How does a small, water-soluble protein grip a site that mixes oily helices with strands and loops rich in serine, threonine and exposed backbone? It has to cover nonpolar side chains without stranding polar groups that would otherwise bond to water. That is the problem posed by a PEP-CTERM protein-sorting domain-containing protein from Sulfuricaulis. Every structure here is a model, and every effect on binding comes from a computed interface score rather than an experiment.

The target sequence: MPASAATVYTNDFQGTIGSEWSDTSVASAPNPDYAGTRLFLGEFGNETVSLSLNGLPAHGFTTVSFSLYLIRSWDGNDTTQVNGDPLGPDTWSLGVAGGSTLLSATFSNGNPAGQSYAPSPGAPSCNTGYNAVYPAGTYNPMTGAAECYSLGYTFTDPVNNRPEEWMDSVYNLSFTFAHNSSDLVLNFSASGLQGLADESWGLDNMQVAVAPVPVPPAVWLFGSGLLGLVGIARRKARAL

The starting design, a 78-residue helical minibinder: DEEEAFEEAKAEFDGLDKIEQKVVLVMLMEAGYDAKKGEDGEFTEEDFNQVLDDLGVDSELKDQQSQQFRQFLEEVRR

Modelled complex:
Amino acid sequence: MPASAATVYTNDFQGTIGSEWSDTSVASAPNPDYAGTRLFLGEFGNETVSLSLNGLPAHGFTTVSFSLYLIRSWDGNDTTQVNGDPLGPDTWSLGVAGGSTLLSATFSNGNPAGQSYAPSPGAPSCNTGYNAVYPAGTYNPMTGAAECYSLGYTFTDPVNNRPEEWMDSVYNLSFTFAHNSSDLVLNFSASGLQGLADESWGLDNMQVAVAPVPVPPAVWLFGSGLLGLVGIARRKARAL
Amino acid sequence: DEEEAFEEAKAEFDGLDKIEQKVVLVMLMEAGYDAKKGEDGEFTEEDFNQVLDDLGVDSELKDQQSQQFRQFLEEVRR
Repeated sequence: MPASAATVYTNDFQGTIGSEWSDTSVASAPNPDYAGTRLFLGEFGNETVSLSLNGLPAHGFTTVSFSLYLIRSWDGNDTTQVNGDPLGPDTWSLGVAGGSTLLSATFSNGNPAGQSYAPSPGAPSCNTGYNAVYPAGTYNPMTGAAECYSLGYTFTDPVNNRPEEWMDSVYNLSFTFAHNSSDLVLNFSASGLQGLADESWGLDNMQVAVAPVPVPPAVWLFGSGLLGLVGIARRKARAL
Repeated sequence: DEEEAFEEAKAEFDGLDKIEQKVVLVMLMEAGYDAKKGEDGEFTEEDFNQVLDDLGVDSELKDQQSQQFRQFLEEVRR
């Protein structure tokens, strides 16, 4: 029988965090979750944090899934200069060491700055009261976030003396990529941030799974059937 | 017939676990790109999203795979 998908790593950061992480810092969100204290890997600034897994069973694909916490005043695409330093772009990235970039995008928790991240065209934002008009390829703050303002972090703008505001977002992300080495290194990073009091990030609910390459007949059937469906759907739309 | 072939493929897809489905979708993303490139055409984000809709994937899986397709297009256009 062919091998099936297998989970090879999980961590909800409520307990042990080992040397598989290049940085084992743990933070507690101000707001609890349903299980009580909401612990996560973080808070991080302008840095790369790596997950290293070794001795993986034979596989052809890897899937990484996790929650990304974006904390305080992420400025997205905003390049406005403050004291000679741009506010952004505030970029978050995930890559496979020796391999491809899985994501590189800007994120915004703030009005009026937009972000380059959106999971799909027309994805909603949980920050729905904002009415800015953005250039093509730029989206409302918090587009695609699973939660807004739920971690309990606040930010006060000391320059403009604005009142304290709730400012955080949660994204549930998952990436599947070709991989067949017994060793995996994932690099999670941010750049463009002004310091932890202004912007930080963290990781939670980490899962890594591996899977074989599907057997050739099933893959061939899926490929021909689904590509044929693209043609069938287009023919139906035009004819009827 | 093409409609019957699709329903058989969809039934096989629906029987896969979530991780296996993601693997199949990544392979279809690449196959669709290669097929359209071979015809001097373009496999667009709209095209791939139609595949996802036709398969009836839930919104979370659709979002994940659509974002991967955007990143894939950036990589192949380099």

Each trial is compared with the parent, the best design so far. Swapped residues belong to the binder, and the partners they touch belong to the target.

## Trial 1: E20I and V23K

In helix 2, E20 grazes target S4 and A5, while V23 rests on F61 and P214. What do isoleucine and lysine do here?

The variant is far inferior by the score, with no reliable placement on the target. Burying lysine's charge against a nonpolar patch is a plausible cause, though E20I may contribute.

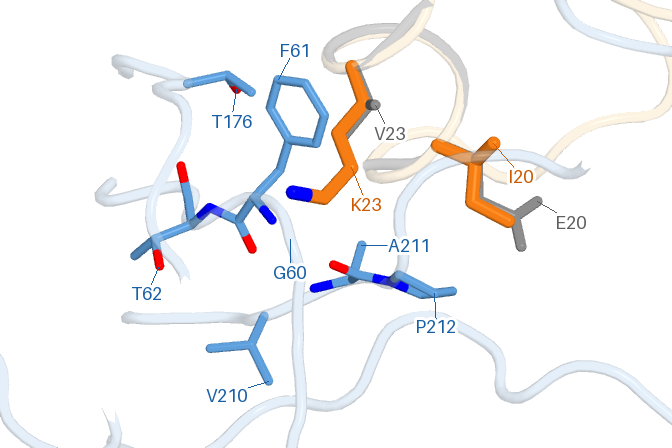
V23K and E20I, overlaid on the parent's pose near target F61, T176 and P212, with old side chains gray, new ones orange and target residues blue. These views use one predicted model apiece and draw its polar contacts as dashes; a bond that most other predictions lack is treated as absent in the text.

## Trial 2: E2Y and F6Q

Can tyrosine and glutamine replace helix 1's E2, which pairs with target R235, and F6, which leans on L229?

By the score, the result is inferior. Both new residues reach F222, but the binder shifts and helix 4 loses contacts with the target strand at S174 to T176. That distant loss may outweigh the new packing.

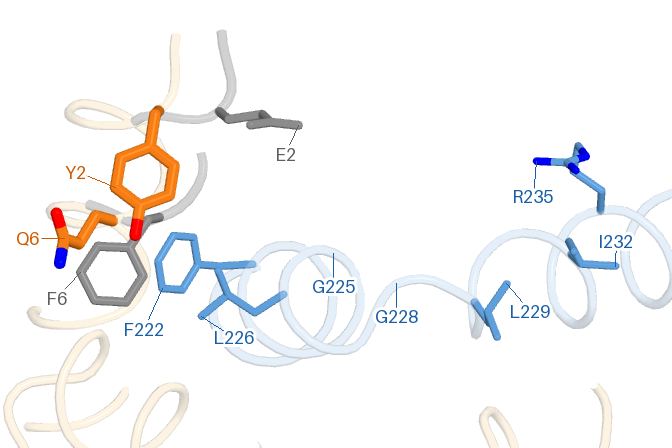
E2Y and F6Q near target F222, L226, L229 and R235.

## Trial 3: L16V and S66Y

L16 sits in a loop with no lasting partner, and helix 4's S66 brushes target P119 and S120. How do valine and tyrosine fare?

The pair is inferior by the score. Y66 lies along P119, S120 and P121, but binder Q67 loses its backbone hydrogen bond to P119. The ring may disturb the fit against this loop.

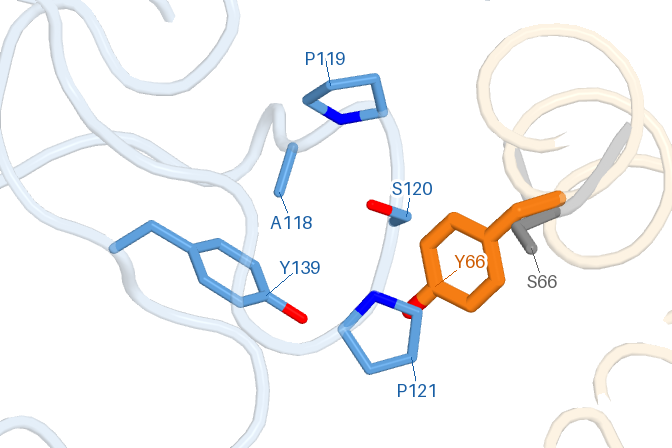
S66Y beside target P119, S120 and P121.

## Trial 4: F6K and D63Q

What if F6, on target L229, becomes lysine, and helix 4's D63, which touches P119 and hydrogen-bonds to S120, becomes glutamine?

The score marks this as inferior. K6 finds no steady partner, Q63 keeps only P119, and binder Q68 slips off F175 and T176. Lysine probably suits the oily helix poorly, but either swap could be responsible.

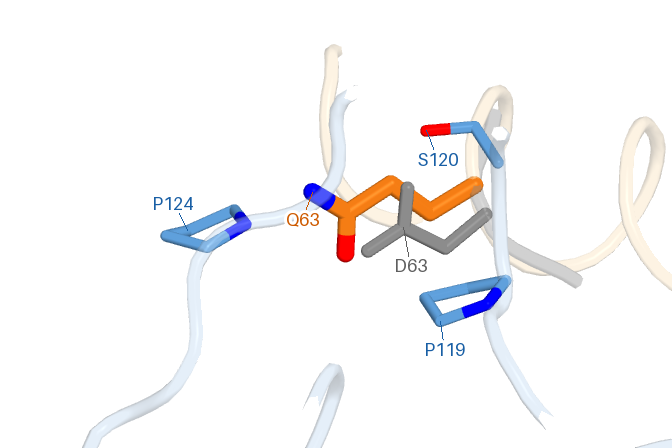
D63Q near target P119 and S120.

## Trial 5: E3Y and M27L

E3 has no regular partner, whereas helix 2's M27 covers target F61 and P214. Do tyrosine and leucine change anything?

The score is about level. L27 keeps both partners, suggesting that another nonpolar side chain can serve here. Y3 reaches I232 and K236, while binder Q71 loses T101.

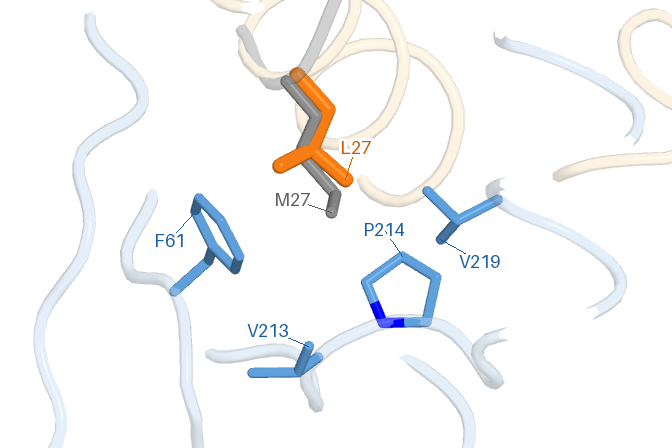
M27L beside target F61 and P214.

## Trial 6: V23P and E75N

V23 sits on target F61 and P214, and E75, in helix 4, only skims T101. What comes of proline and asparagine?

This design is superior by the score and becomes the parent. P23 keeps both partners and adds T176, while N75 hydrogen-bonds to the backbone of T101. As the pose shifts, binder V26 gains F61 and R70 bonds to the P119 backbone, though Q64 and Q67 lose some contacts. Compact nonpolar packing and a new amide bond partner could both help.

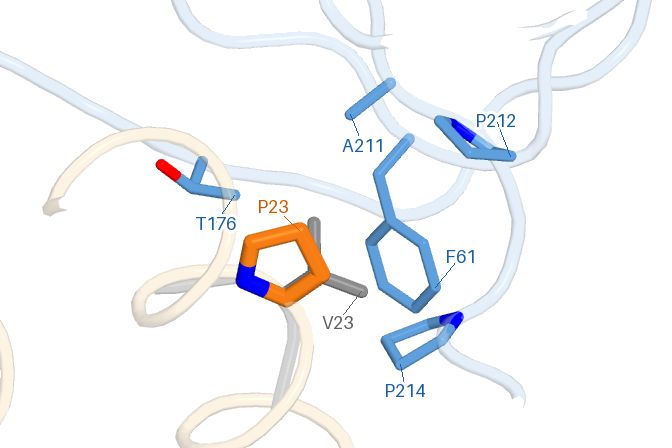
V23P among target F61, T176 and P214.

## Trial 7: E8A

Helix 1's E8 makes no steady target contact. Does trimming it to alanine matter?

The score hardly moves, although the pose does. A8 has no partner either, as expected of a position outside the interface.

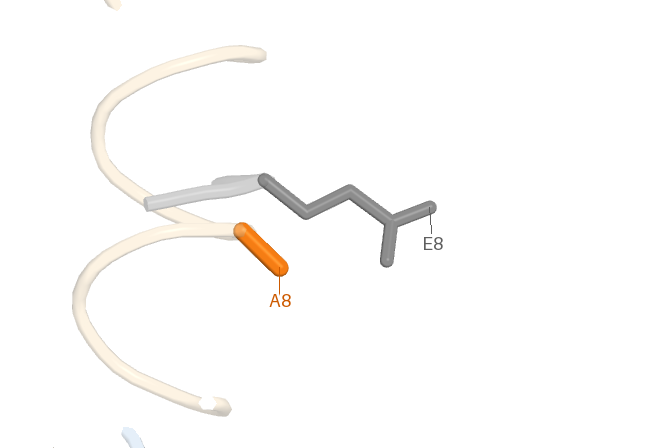
E8A, with no target residue close enough to draw.

## Trial 8: R70E

From helix 4, R70 hydrogen-bonds to the backbone of target A118 and P119. What does reversing its charge do?

Glutamate is inferior by the score and holds no lasting contact. Backbone carbonyls need hydrogen-bond donors, which arginine supplies and a carboxylate cannot, so this likely explains the drop.

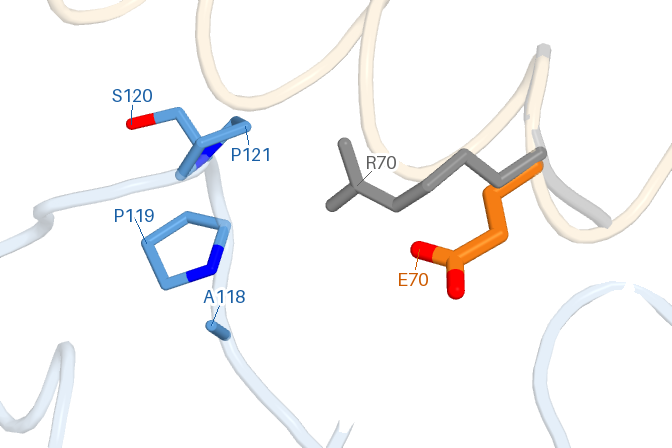
R70E beside target A118 and P119.

## Trial 9: F6W and Q71L

F6 now touches target L226, while helix 4's Q71 lies against T101, L102 and L103 and bonds to the S104 backbone. How do tryptophan and leucine compare?

They are far inferior by the score. W6 moves to L227 and R234. L71 retains the two leucines but cannot bond to S104, and binder N75 loses its bond to T101. Those polar losses may matter, as may the bulkier ring.

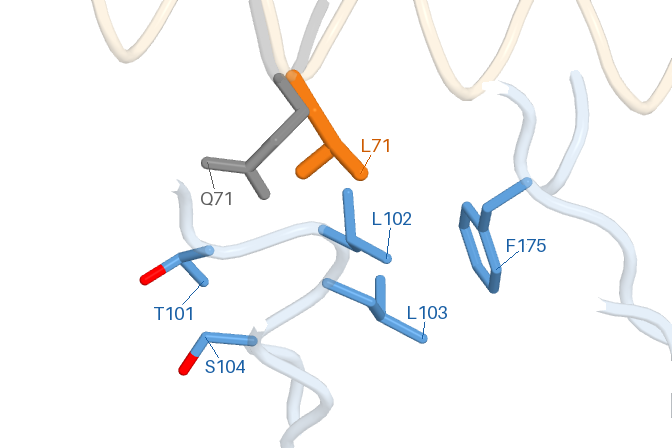
Q71L beside target T101, L102, L103 and S104.

## Trial 10: Q65M

Q65, in helix 4, has no steady partner on the target. What happens with methionine?

By the score it is superior, and the swap is carried forward. M65 has no steady partner either, but the pose shifts: binder Q64 regains S174 and bonds to T176, and Q67 regains L103. The effect seems indirect, perhaps through how helix 4 settles.

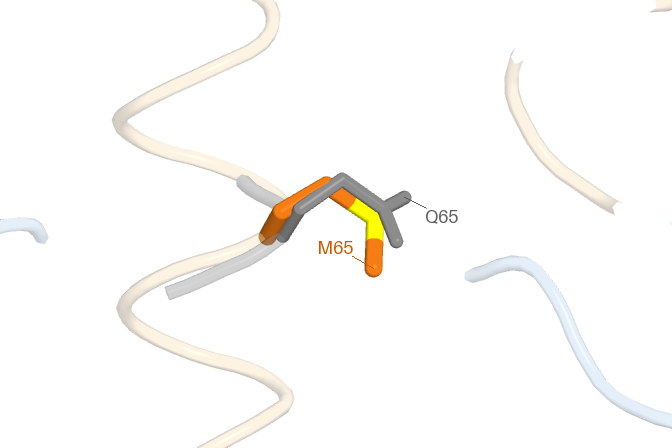
Q65M, with no target residue near enough to show.

## Trial 11: K22E and N75D

Helix 2's K22 bonds to target S174 and touches T176, and N75 bonds to the T101 backbone. Can two acids take their places?

The outcome is inferior by the score. E22 keeps T176 and bonds to T63, but D75 merely grazes T101, and binder R70 loses its bond to P119. Aspartate lacks asparagine's donor group, a likely cost, though the swaps are not separated.

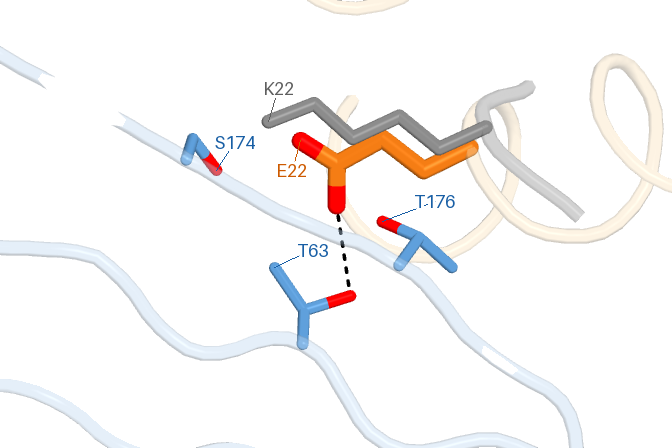
K22E near target T63, S174 and T176.

## Trial 12: E20Y and A35L

Helix 2's E20 barely reaches target S4 and A5, and A35 barely reaches V230. What do larger, less polar side chains bring?

They make a design that is inferior by the score. Y20 meets P212 and P214, and L35 meets L226 and L227, but binder I19 loses T63 and Q67 loses Y117. The added bulk may pull the binder out of a better fit.

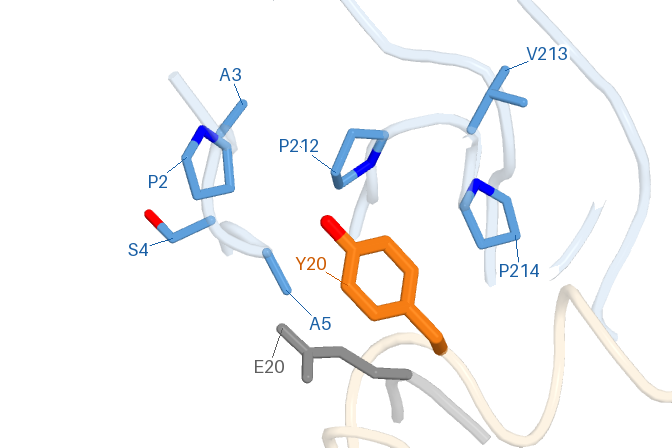
E20Y near target S4, A5, P212 and P214.

## Trial 13: F13Q and E39M

Helix 1's F13 rests on target F222, and helix 2's E39 forms a salt bridge with R234. Will glutamine and methionine serve?

The score finds them far inferior, and the model settles on no convincing pose. An aromatic contact and a charge pair vanish together, so either could explain it.

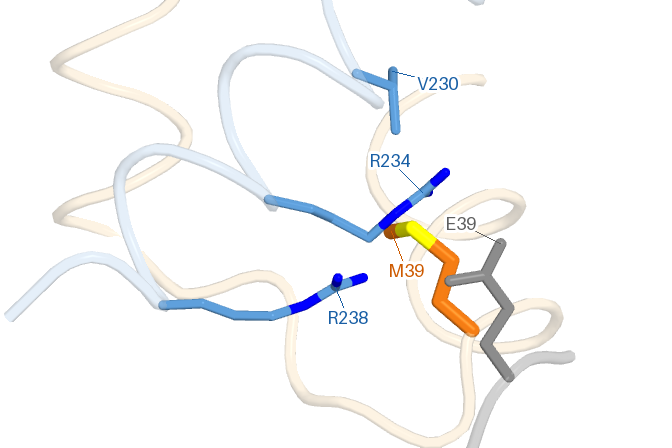
E39M, overlaid on the parent's pose near target V230, R234 and R238.

## Trial 14: Q64P

Q64 touches target S174 and bonds to T176. How does proline behave at this spot in helix 4?

It is far inferior by the score. P64 scarcely reaches S174, binder Q67 loses L103, and R70 loses its bond to P119. Proline removes the side-chain amide and probably distorts the helix too.

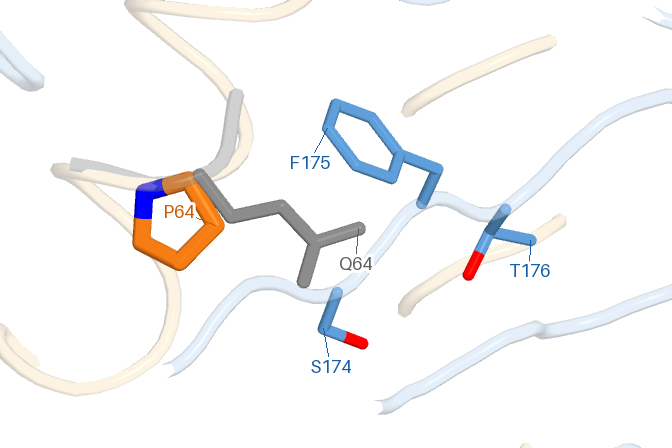
Q64P beside target S174, F175 and T176.

## Trial 15: R70K

Can lysine stand in for R70, which bonds to the backbone of target A118 and P119?

The two are comparable by the score, so arginine stays. K70 bonds to the S116 backbone instead. Taken with R70E, this suggests that the loop favors a positively charged donor, with some freedom in where it lands.

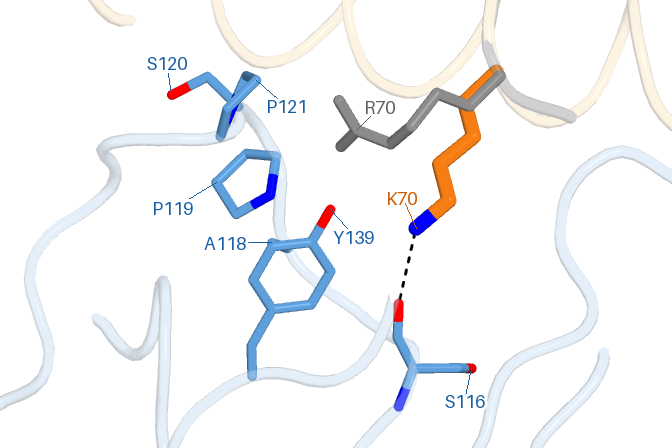
R70K near target S116, A118 and P119.

## Trial 16: E2K and M27I

E2 pairs with target R235, and M27 covers F61 and P214. What follows from lysine and isoleucine?

The score is essentially unchanged. K2 gives up the salt bridge and only brushes L229, while I27 keeps both partners and adds W220. Position 27 again seems to accept another nonpolar shape.

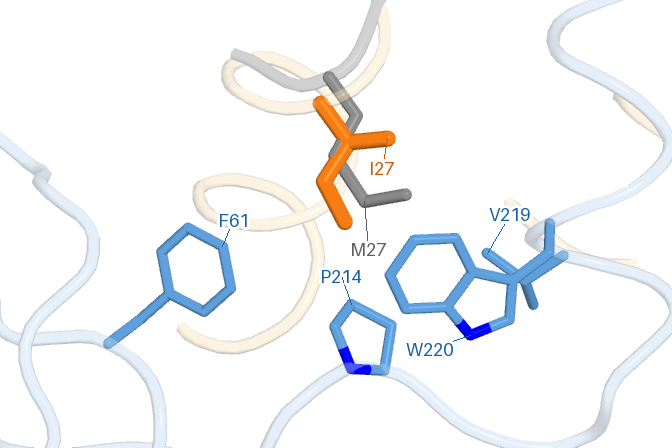
M27I among target F61, P214 and W220.

## Trial 17: E2A

What does alanine alone do in place of E2, the partner of target R235?

Variant and parent are about even by the score. A2 has no steady contact, so the salt bridge appears dispensable, perhaps because water competes for charges at the end of a helix.

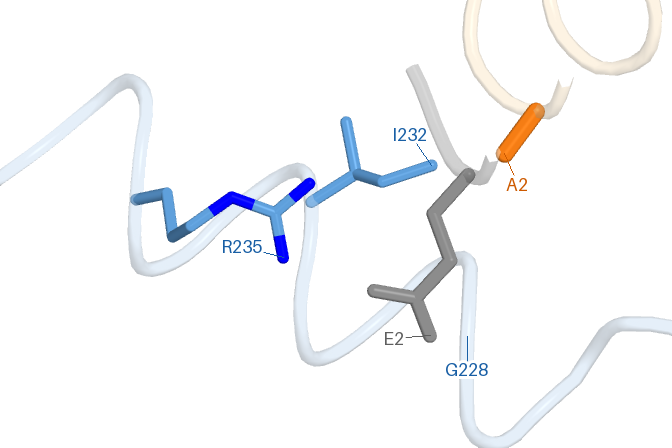
E2A near target I232 and R235.

## Trial 18: K22A and Q67V

K22 bonds to target S174 and touches T176, while helix 4's Q67 lies against L103, Y117 and P119. How do the smaller alanine and valine fit?

Together they are superior by the score, and both are kept. A22 retains T176, V67 retains Y117 and P119, and the shifted pose brings binder M27 and A31 onto F222. Shorter nonpolar side chains may allow closer seating, though neither swap can be credited alone.

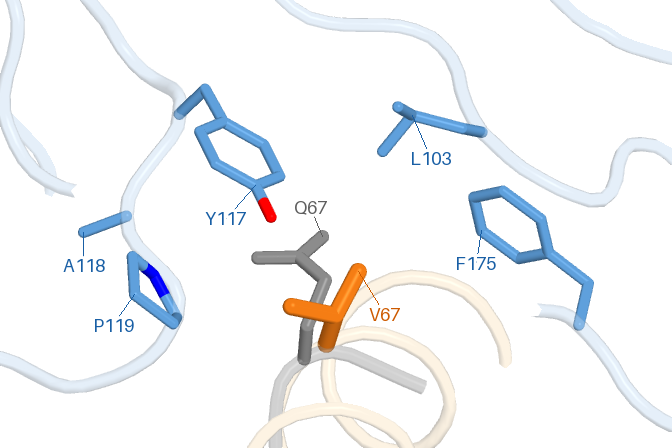
Q67V near target L103, Y117 and P119.

## What this target wants

The best design carries K22A, V23P, Q65M, Q67V and E75N. It is far superior to the start by the score, and its interface is predicted with confidence.

Its sequence: DEEEAFEEAKAEFDGLDKIEQAPVLVMLMEAGYDAKKGEDGEFTEEDFNQVLDDLGVDSELKDQMSVQFRQFLENVRR

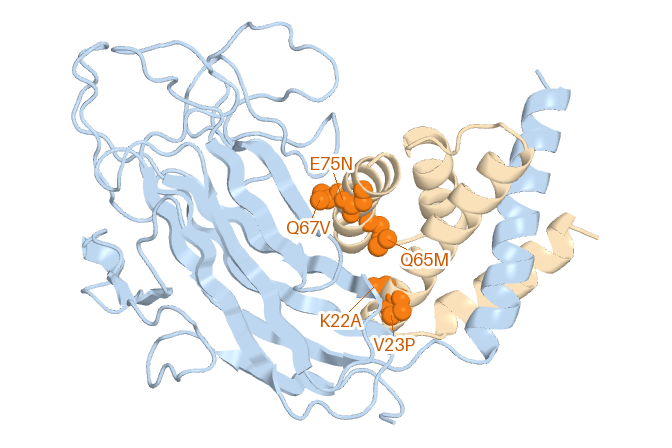
The final complex, with the target pale blue, the binder pale orange and side chains that differ from the start as orange spheres.

The predictions favor a nonpolar face on helix 2. Binder P23, V26 and M27 cover target F61, with small A22 against T176, and position 27 tolerates leucine or isoleucine. Binder F6, F13 and L28 meet the oily target helices. Every variant replacing either phenylalanine fares worse, though each carries a second swap.

On helix 4, the predictions favor hydrogen bonding: amides at binder positions 64, 68, 71 and 75 for the target's strands and backbone, and arginine or lysine at 70 for the loop around A118. Valine at 67 fits against Y117 and P119, and methionine at 65 seems to help indirectly.

They disfavor an acid at 70 and proline at 64 and, less certainly because the swaps are paired, lysine at 23, acids at 22 and 75, leucine at 71 and bulky additions at 20, 35 or 66. Binder positions 2 and 8 appear forgiving, and extra contacts seem worth little when they displace existing ones.